Student: The target is a lysozyme inhibitor LprI family protein from Burkholderia ubonensis.

Target sequence: PTATATVPTSSSRSRPPIPVIREEPYKKLLGALKDDPDSGLIPRTQIVSAQRTWVAFRDAECDFRTSASGGAHQWLIVNHAQCLAELTEQRTKVLEDYLKRAQDE

Starting minibinder sequence: SKKDEEYLSKFYSVADMLFAVIRETLEKNGKLSKEEEKMLKRIFKLEKEFPQSDDLEKAYDAFAKEFLKFKKYAAQ

In silico complex, binder last:
């Protein structure tokens, strides 16, 4: 059972990570989307699947970019982190657009 | 599943904070220390494993725990 709505972490007690209180576009989008199995329209289920697949894509893309760039060990870590951040910002903007469309209905 | 929805959301929230901390560290220091690089290697391994995990709650807990250690260290 994973009924852990807003607990900081399920395993830490001393200094829990600060949960993101700012409403992330993905979390907001999940709250705005509603499945209707009777109609066959299941966009909430579909965005969860798409997001999980996108994370895997981001990781693979940044592994490729980092490997292809070569360079010193410390540059590989920095380049990898910058790649992850850049792709995540791009995805966040896409999710924001989806949210705006869901809210304008 | 509903578990997947919750932990995917939590995962992205923590990852966003991680990237902000990394960016802030690089802006202030110009580089990462050796200890920070070691911590990030562990964190990125867990980050990569998350979307492939059969138990997203366990994968998230491991990732978040290591991020918290890094955040605390980087704040010193």

Tutor: All structures and binding effects here are computed, not measured.

Student: Is the binder substitution Glu47→Gln beneficial, detrimental or neutral?

Tutor: Detrimental, by prediction. Binder Glu47 forms a salt bridge with target Arg58, although it also sits near the target's negative Asp59. With neutral glutamine there is no reliable model of the complex, which suggests this design needs the bridge. The starting design remains the parent, the best so far.

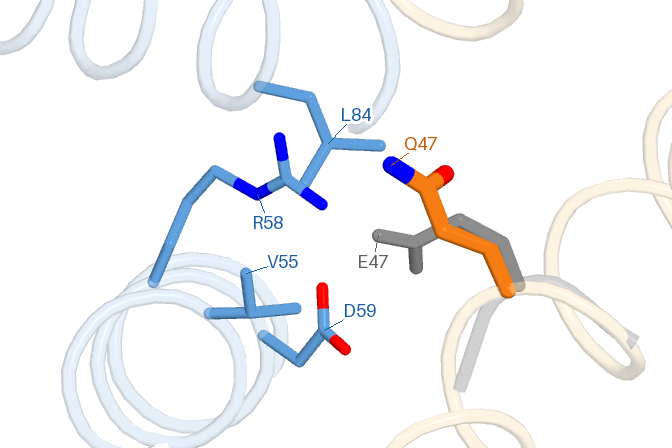
Glu47→Gln on the parent's pose near target Arg58 and Asp59, with the old side chain gray, the new orange and target residues blue. Here and below, any dashes link polar atoms that lie close in one sampled model; the description keeps to bonds found in a majority of the models.

Student: Can you tell me whether Lys48→Arg damages the interface?

Tutor: Yes, predicted binding suffers. Lys48, in the binder's second helix, pairs with target Asp63. Arginine keeps the charge, yet the binder's placement becomes uncertain, so side-chain shape may matter too.

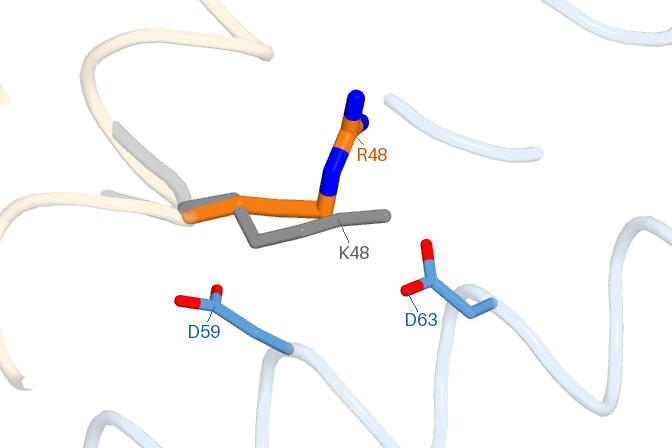
Lys48→Arg on the parent's pose, beside target Asp59 and Asp63.

Student: Is Glu5→Arg likely to make the binder stickier?

Tutor: No, it is predicted to be less sticky. Glu5, in the binder's first helix, forms a salt bridge with target Arg44 and rests against target Val48. The variant docks unconvincingly, plausibly because two positive charges would meet.

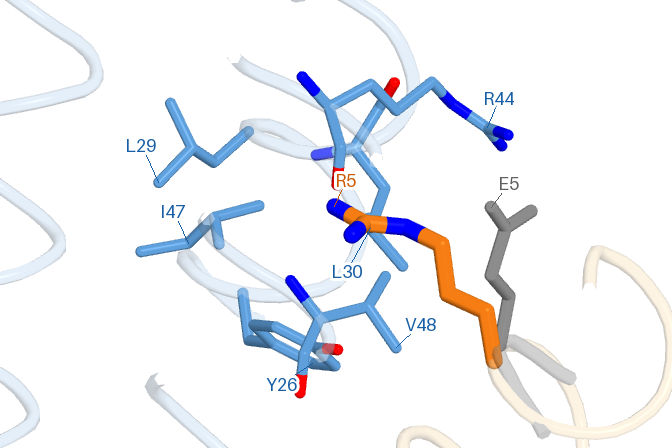
Glu5→Arg on the parent's pose, near target Arg44 and Val48.

Student: Up, down or flat: how does Ser9→Phe/Phe11→Trp affect binding?

Tutor: Roughly flat in the prediction, so the parent stays. In the binder's first helix, Ser9 touches target Tyr26, and phenylalanine also reaches target Lys27 and Leu30. Either ring at position 11 meets target Val55. The binder shifts and its Phe44 leaves target Ala81, so gains and losses may cancel.

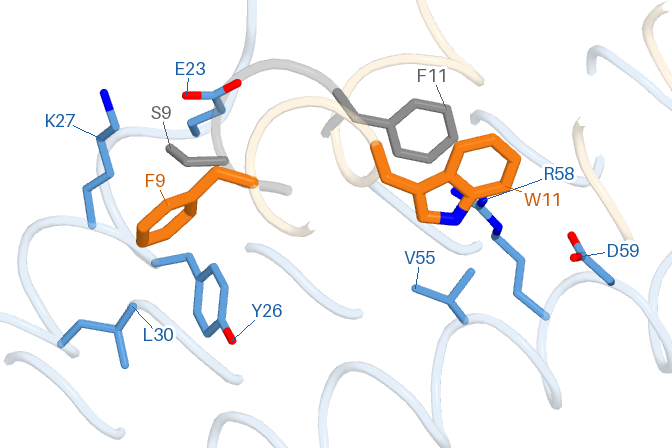
Ser9→Phe/Phe11→Trp with target Tyr26, Lys27, Leu30 and Val55.

Student: Which label fits Glu6→Tyr/Gln52→Lys: beneficial, detrimental or neutral?

Tutor: Beneficial, as modelled, and this becomes the parent. Binder position 6 has no stable target contact before or after, and position 52 only grazes target Arg52 either way. Binder Lys48 gains contact with target Asp59, but the contacts explain little, and neither substitution can be credited alone.

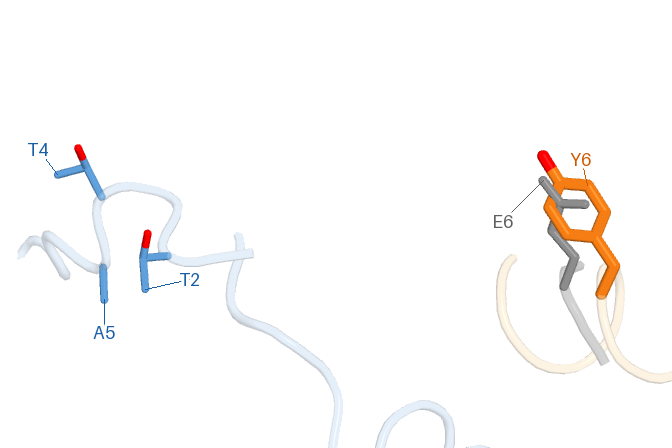
Glu6→Tyr with target Thr2, Thr4 and Ala5.

Student: Does Ser9→His/Lys31→Ser damage the interface?

Tutor: Yes, predicted binding suffers badly. In the parent, Ser9 lies against target Tyr26, and loop residue Lys31 brushes target Gln74. The variant has no dependable bound arrangement, and either substitution could be responsible.

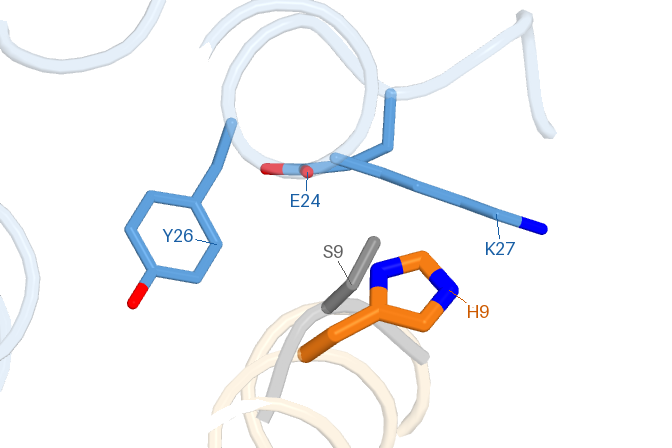
Ser9→His with target Glu24, Tyr26 and Lys27.

Student: Would Lys48→Ile make the binder stickier?

Tutor: No, it is expected to be far less sticky. Binder Lys48 contacts target Asp59 and pairs with target Asp63. Isoleucine offers that acidic patch no countercharge, which may be why no clear binding mode emerges.

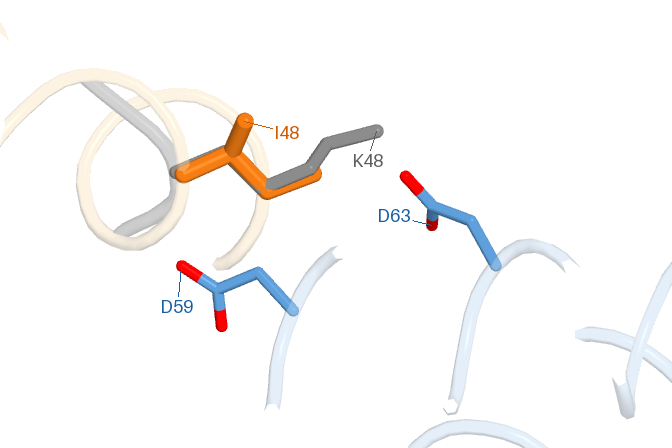
Lys48→Ile on the parent's pose, beside target Asp59 and Asp63.

Student: Does Ala15→Glu send binding up, send it down or leave it flat?

Tutor: Up, by prediction. Ala15, in the binder's first helix, scarcely reaches target Arg58, whereas the longer, negative glutamate forms a salt bridge with it, the likely source of the gain. The binder also shifts, bringing its Ala20 against target Val20. This variant is the new parent.

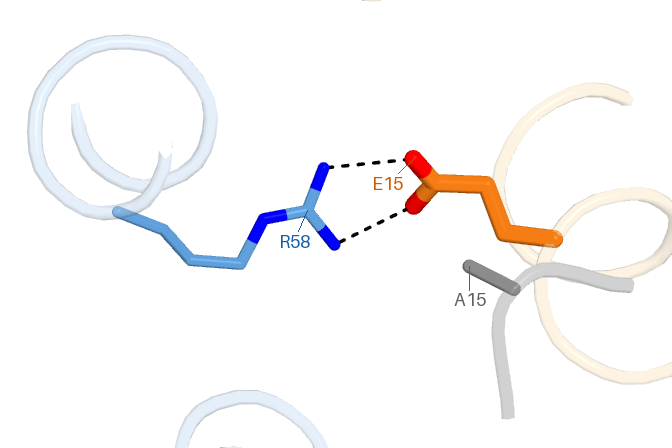
Ala15→Glu with target Arg58.

Student: How would you label Phe19→Trp?

Tutor: Strongly detrimental in the prediction. Phe19, in the binder's first helix, nestles against target Leu84, Ala85 and Thr88. Tryptophan trades Thr88 for target Ala81, and binder Ala20 loses target Val20. The larger ring probably fits this patch poorly.

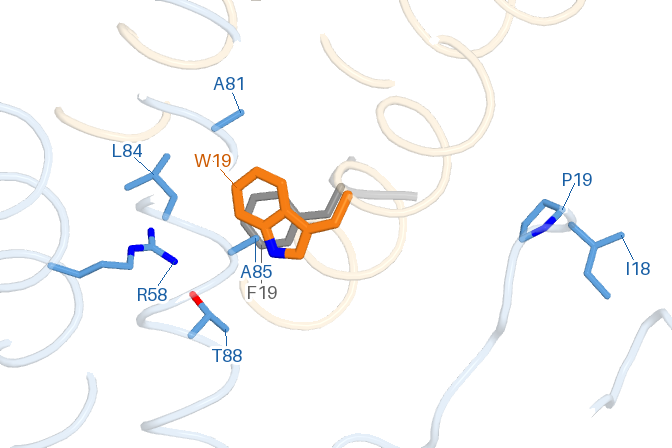
Phe19→Trp with target Ala81, Leu84, Ala85 and Thr88.

Student: Would Glu27→Trp harm the interface?

Tutor: Yes, modelled binding suffers greatly. Binder Glu27 has no lasting partner, while tryptophan reaches target Arg15. However, the binder moves: its Glu5 loses target Val48, and its Leu8 loses target Gln51 and Arg52. A new contact at one end of the helix seems to cost packing at the other.

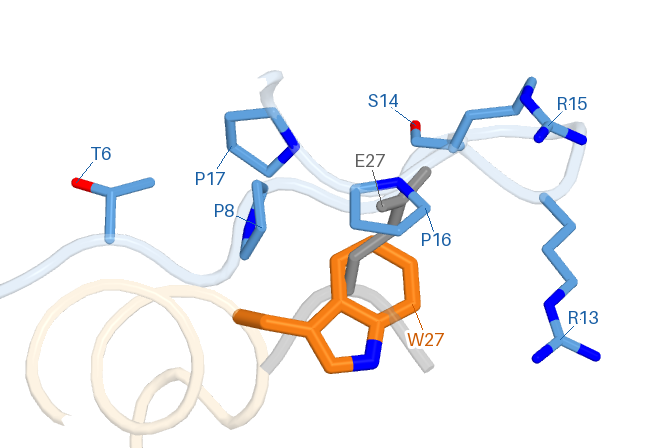
Glu27→Trp with target Arg15 and its neighbors.

Student: Is the binder likely to be stickier with Arg23→Tyr?

Tutor: No, less sticky, as predicted. Binder Arg23 lies along target Pro17, Ile18 and Val20, while tyrosine only skims Ile18. Polar contacts appear elsewhere but apparently do not compensate. Flexible arginine may follow this stretch better than a rigid ring.

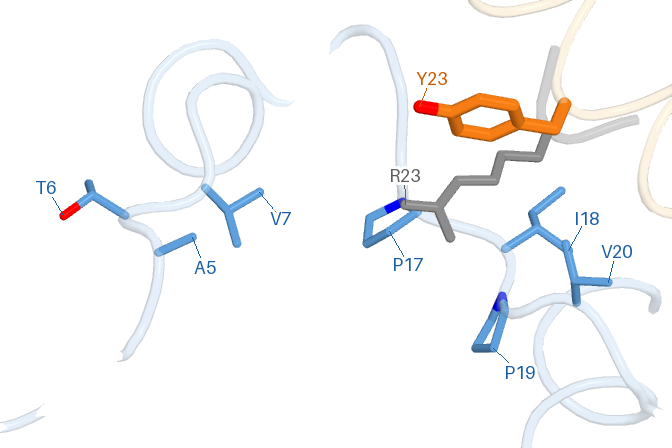
Arg23→Tyr with target Pro17, Ile18 and Val20.

Student: Up, down or flat for Glu5→Leu?

Tutor: Predicted binding goes far down, with no trustworthy placement. Leucine could in principle still touch target Val48, but cannot pair with target Arg44. Together with the arginine variant, this suggests binder position 5 needs its negative charge.

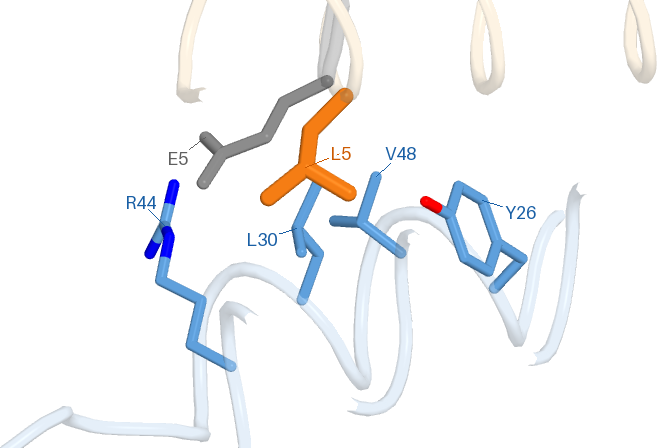
Glu5→Leu on the parent's pose, near target Arg44 and Val48.

Student: Is Phe11→Asn beneficial, detrimental or neutral?

Tutor: Highly detrimental, by prediction. Binder Phe11 covers target Val55, and with small, polar asparagine the docking becomes uncertain. Since tryptophan is tolerated alongside Ser9→Phe, a large nonpolar surface appears to be what counts.

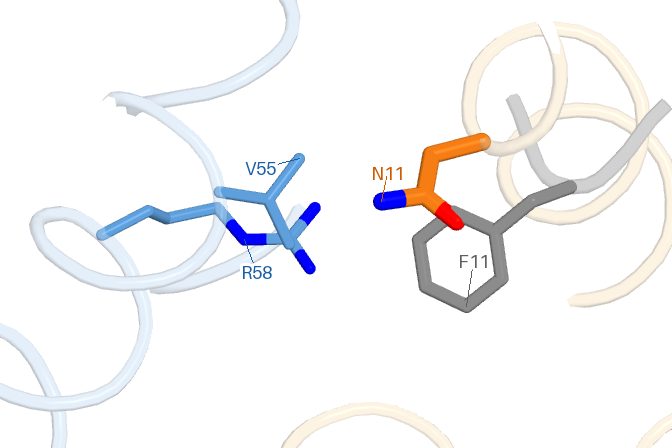
Phe11→Asn on the parent's pose, near target Val55 and Arg58.

Student: Does Glu47→Gln damage the interface of the current parent?

Tutor: No, it is predicted to benefit binding, and it is carried forward. Binder position 47 gives up its bridge to target Arg58, and glutamine only lightly touches target Arg58, Asp59 and Leu84. The binder shifts: its Ser13 meets target Glu23 and its Asp16 hydrogen-bonds to the backbone of target Arg22 and Glu23, while its Phe11 leaves target Val55.

The same substitution hurts the starting design. A reasonable inference is that binder Glu15 now satisfies Arg58, so dropping the charge near Asp59 relieves repulsion at little cost.

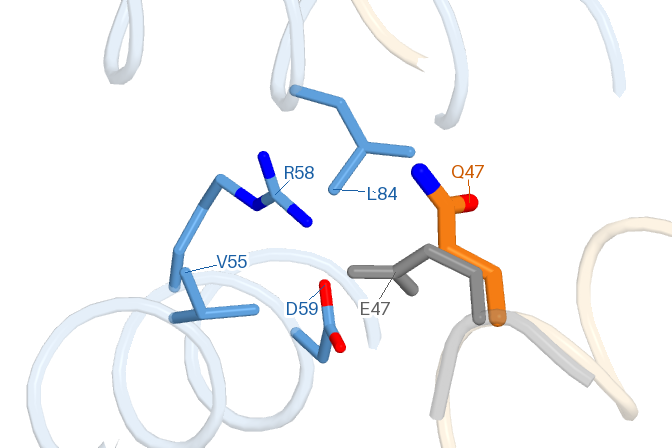
Glu47→Gln with target Val55, Arg58, Asp59 and Leu84.

Student: Is Lys48→Arg likely to make this parent stickier?

Tutor: No, far less sticky in the model. Arginine keeps the bridge to target Asp63 but loses lysine's contact with target Asp59. Binder Ser13 also loses target Glu23, and binder Asp16 its hydrogen bond to target Arg22. Again, charge alone seems insufficient.

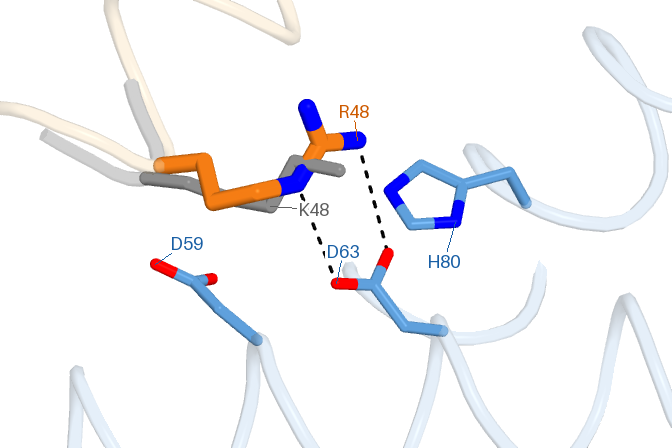
Lys48→Arg with target Asp59, Asp63 and His80.

Student: Which way, if any, does Phe44→Met move binding?

Tutor: Sharply down, as computed. Phe44, in the binder's second helix, sits among target Ile77, His80, Ala81 and Leu84. Methionine merely grazes His80 and Leu84, the binder shifts, and its Pro51 loses target Arg52 and Val55. The broad ring probably anchors this helix.

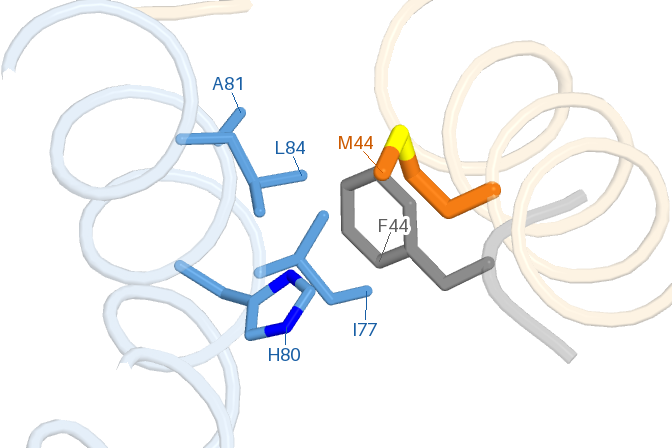
Phe44→Met with target Ile77, His80, Ala81 and Leu84.

Student: Which label does Leu56→Asn get?

Tutor: Very detrimental, by prediction. Leu56, in the binder's third helix, leans on target Arg52, whereas asparagine holds no stable contact. Binder Asp16 also loses its salt bridge to target Arg22. Leucine may suit the nonpolar stem of Arg52 better than a polar amide does.

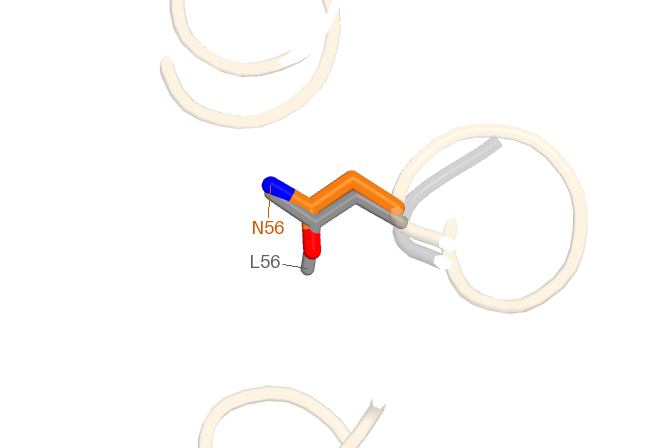
Leu56→Asn with the parent laid onto the variant's pose and no target residue near enough to draw.

Student: Can you tell me whether Gln47→Ala harms the interface?

Tutor: Yes, predicted binding suffers severely. Of glutamine's light contacts, alanine retains only target Asp59. Despite gains elsewhere, binder Asp16 loses its bonds to target Arg22 and Glu23. Removing the charge is apparently not the whole story, and glutamine's length or polarity may help position the binder.

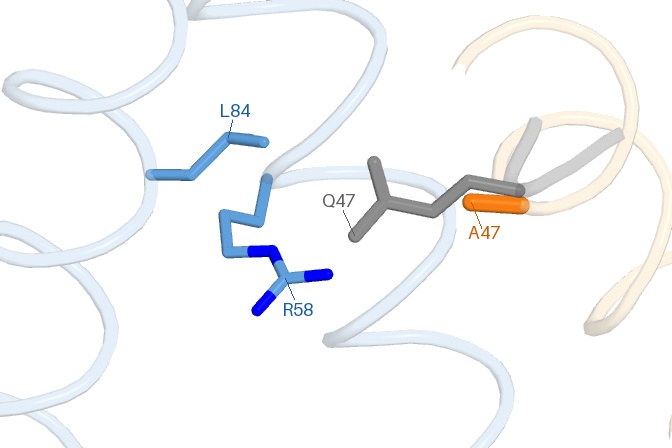
Gln47→Ala with target Arg58 and Leu84.

Student: Would Ser9→His alone make the binder stickier?

Tutor: No, it is expected to be much less sticky. Binder Ser9 just brushes target Glu23 and Lys27. Histidine hydrogen-bonds to Glu23 and presses against target Tyr26 and Lys27, but binder Ser13 loses Glu23 and binder Asp16 loses its bridge to target Arg22. The new contacts may displace more useful ones.

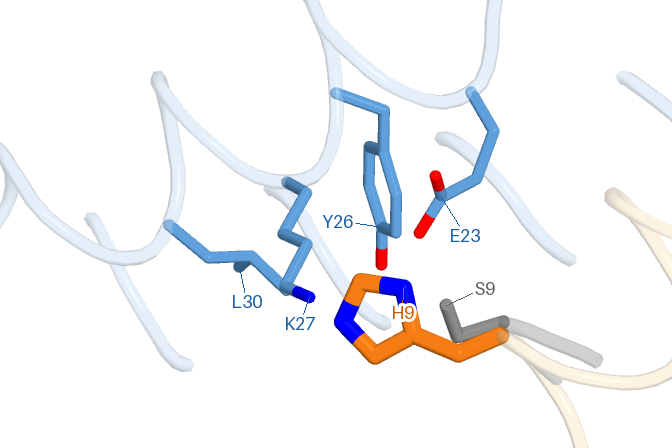
Ser9→His with target Glu23, Tyr26, Lys27 and Leu30.

Student: Which design comes out best overall?

Tutor: The one carrying Glu6→Tyr/Ala15→Glu/Glu47→Gln/Gln52→Lys. Its predicted binding is far better than the start's, and its interface is modelled with confidence.

Final sequence: SKKDEYYLSKFYSVEDMLFAVIRETLEKNGKLSKEEEKMLKRIFKLQKEFPKSDDLEKAYDAFAKEFLKFKKYAAQ

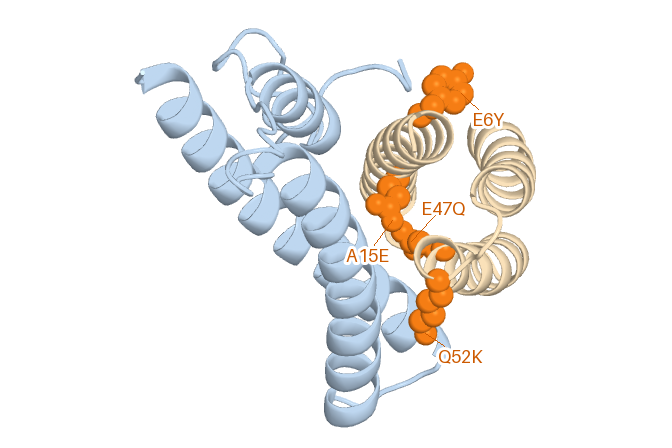
The final complex, with the target pale blue, the binder pale orange and side chains that differ from the start as orange spheres.

Student: So what does this target want from a binder?

Tutor: The predictions favor matched charges: binder Glu5 for target Arg44, Glu15 for target Arg58, and lysine specifically at 48 for target Asp59 and Asp63. Binder Asp16 engages target Arg22 and Glu23, though no variant tests it directly. Once Glu15 is present, glutamine is preferred at binder position 47 over glutamate or alanine.

For packing, they favor binder Phe19 and Phe44 against the target's helical surface from Ile77 to Thr88, binder Leu56 against target Arg52, binder Arg23 beside target Ile18, and an aromatic ring at binder position 11.

They disfavor removing or reversing the matched charges, swapping nonpolar anchors for polar or more flexible side chains, and adding bulk that costs contacts elsewhere, as with histidine at binder position 9 or tryptophan at 19 or 27.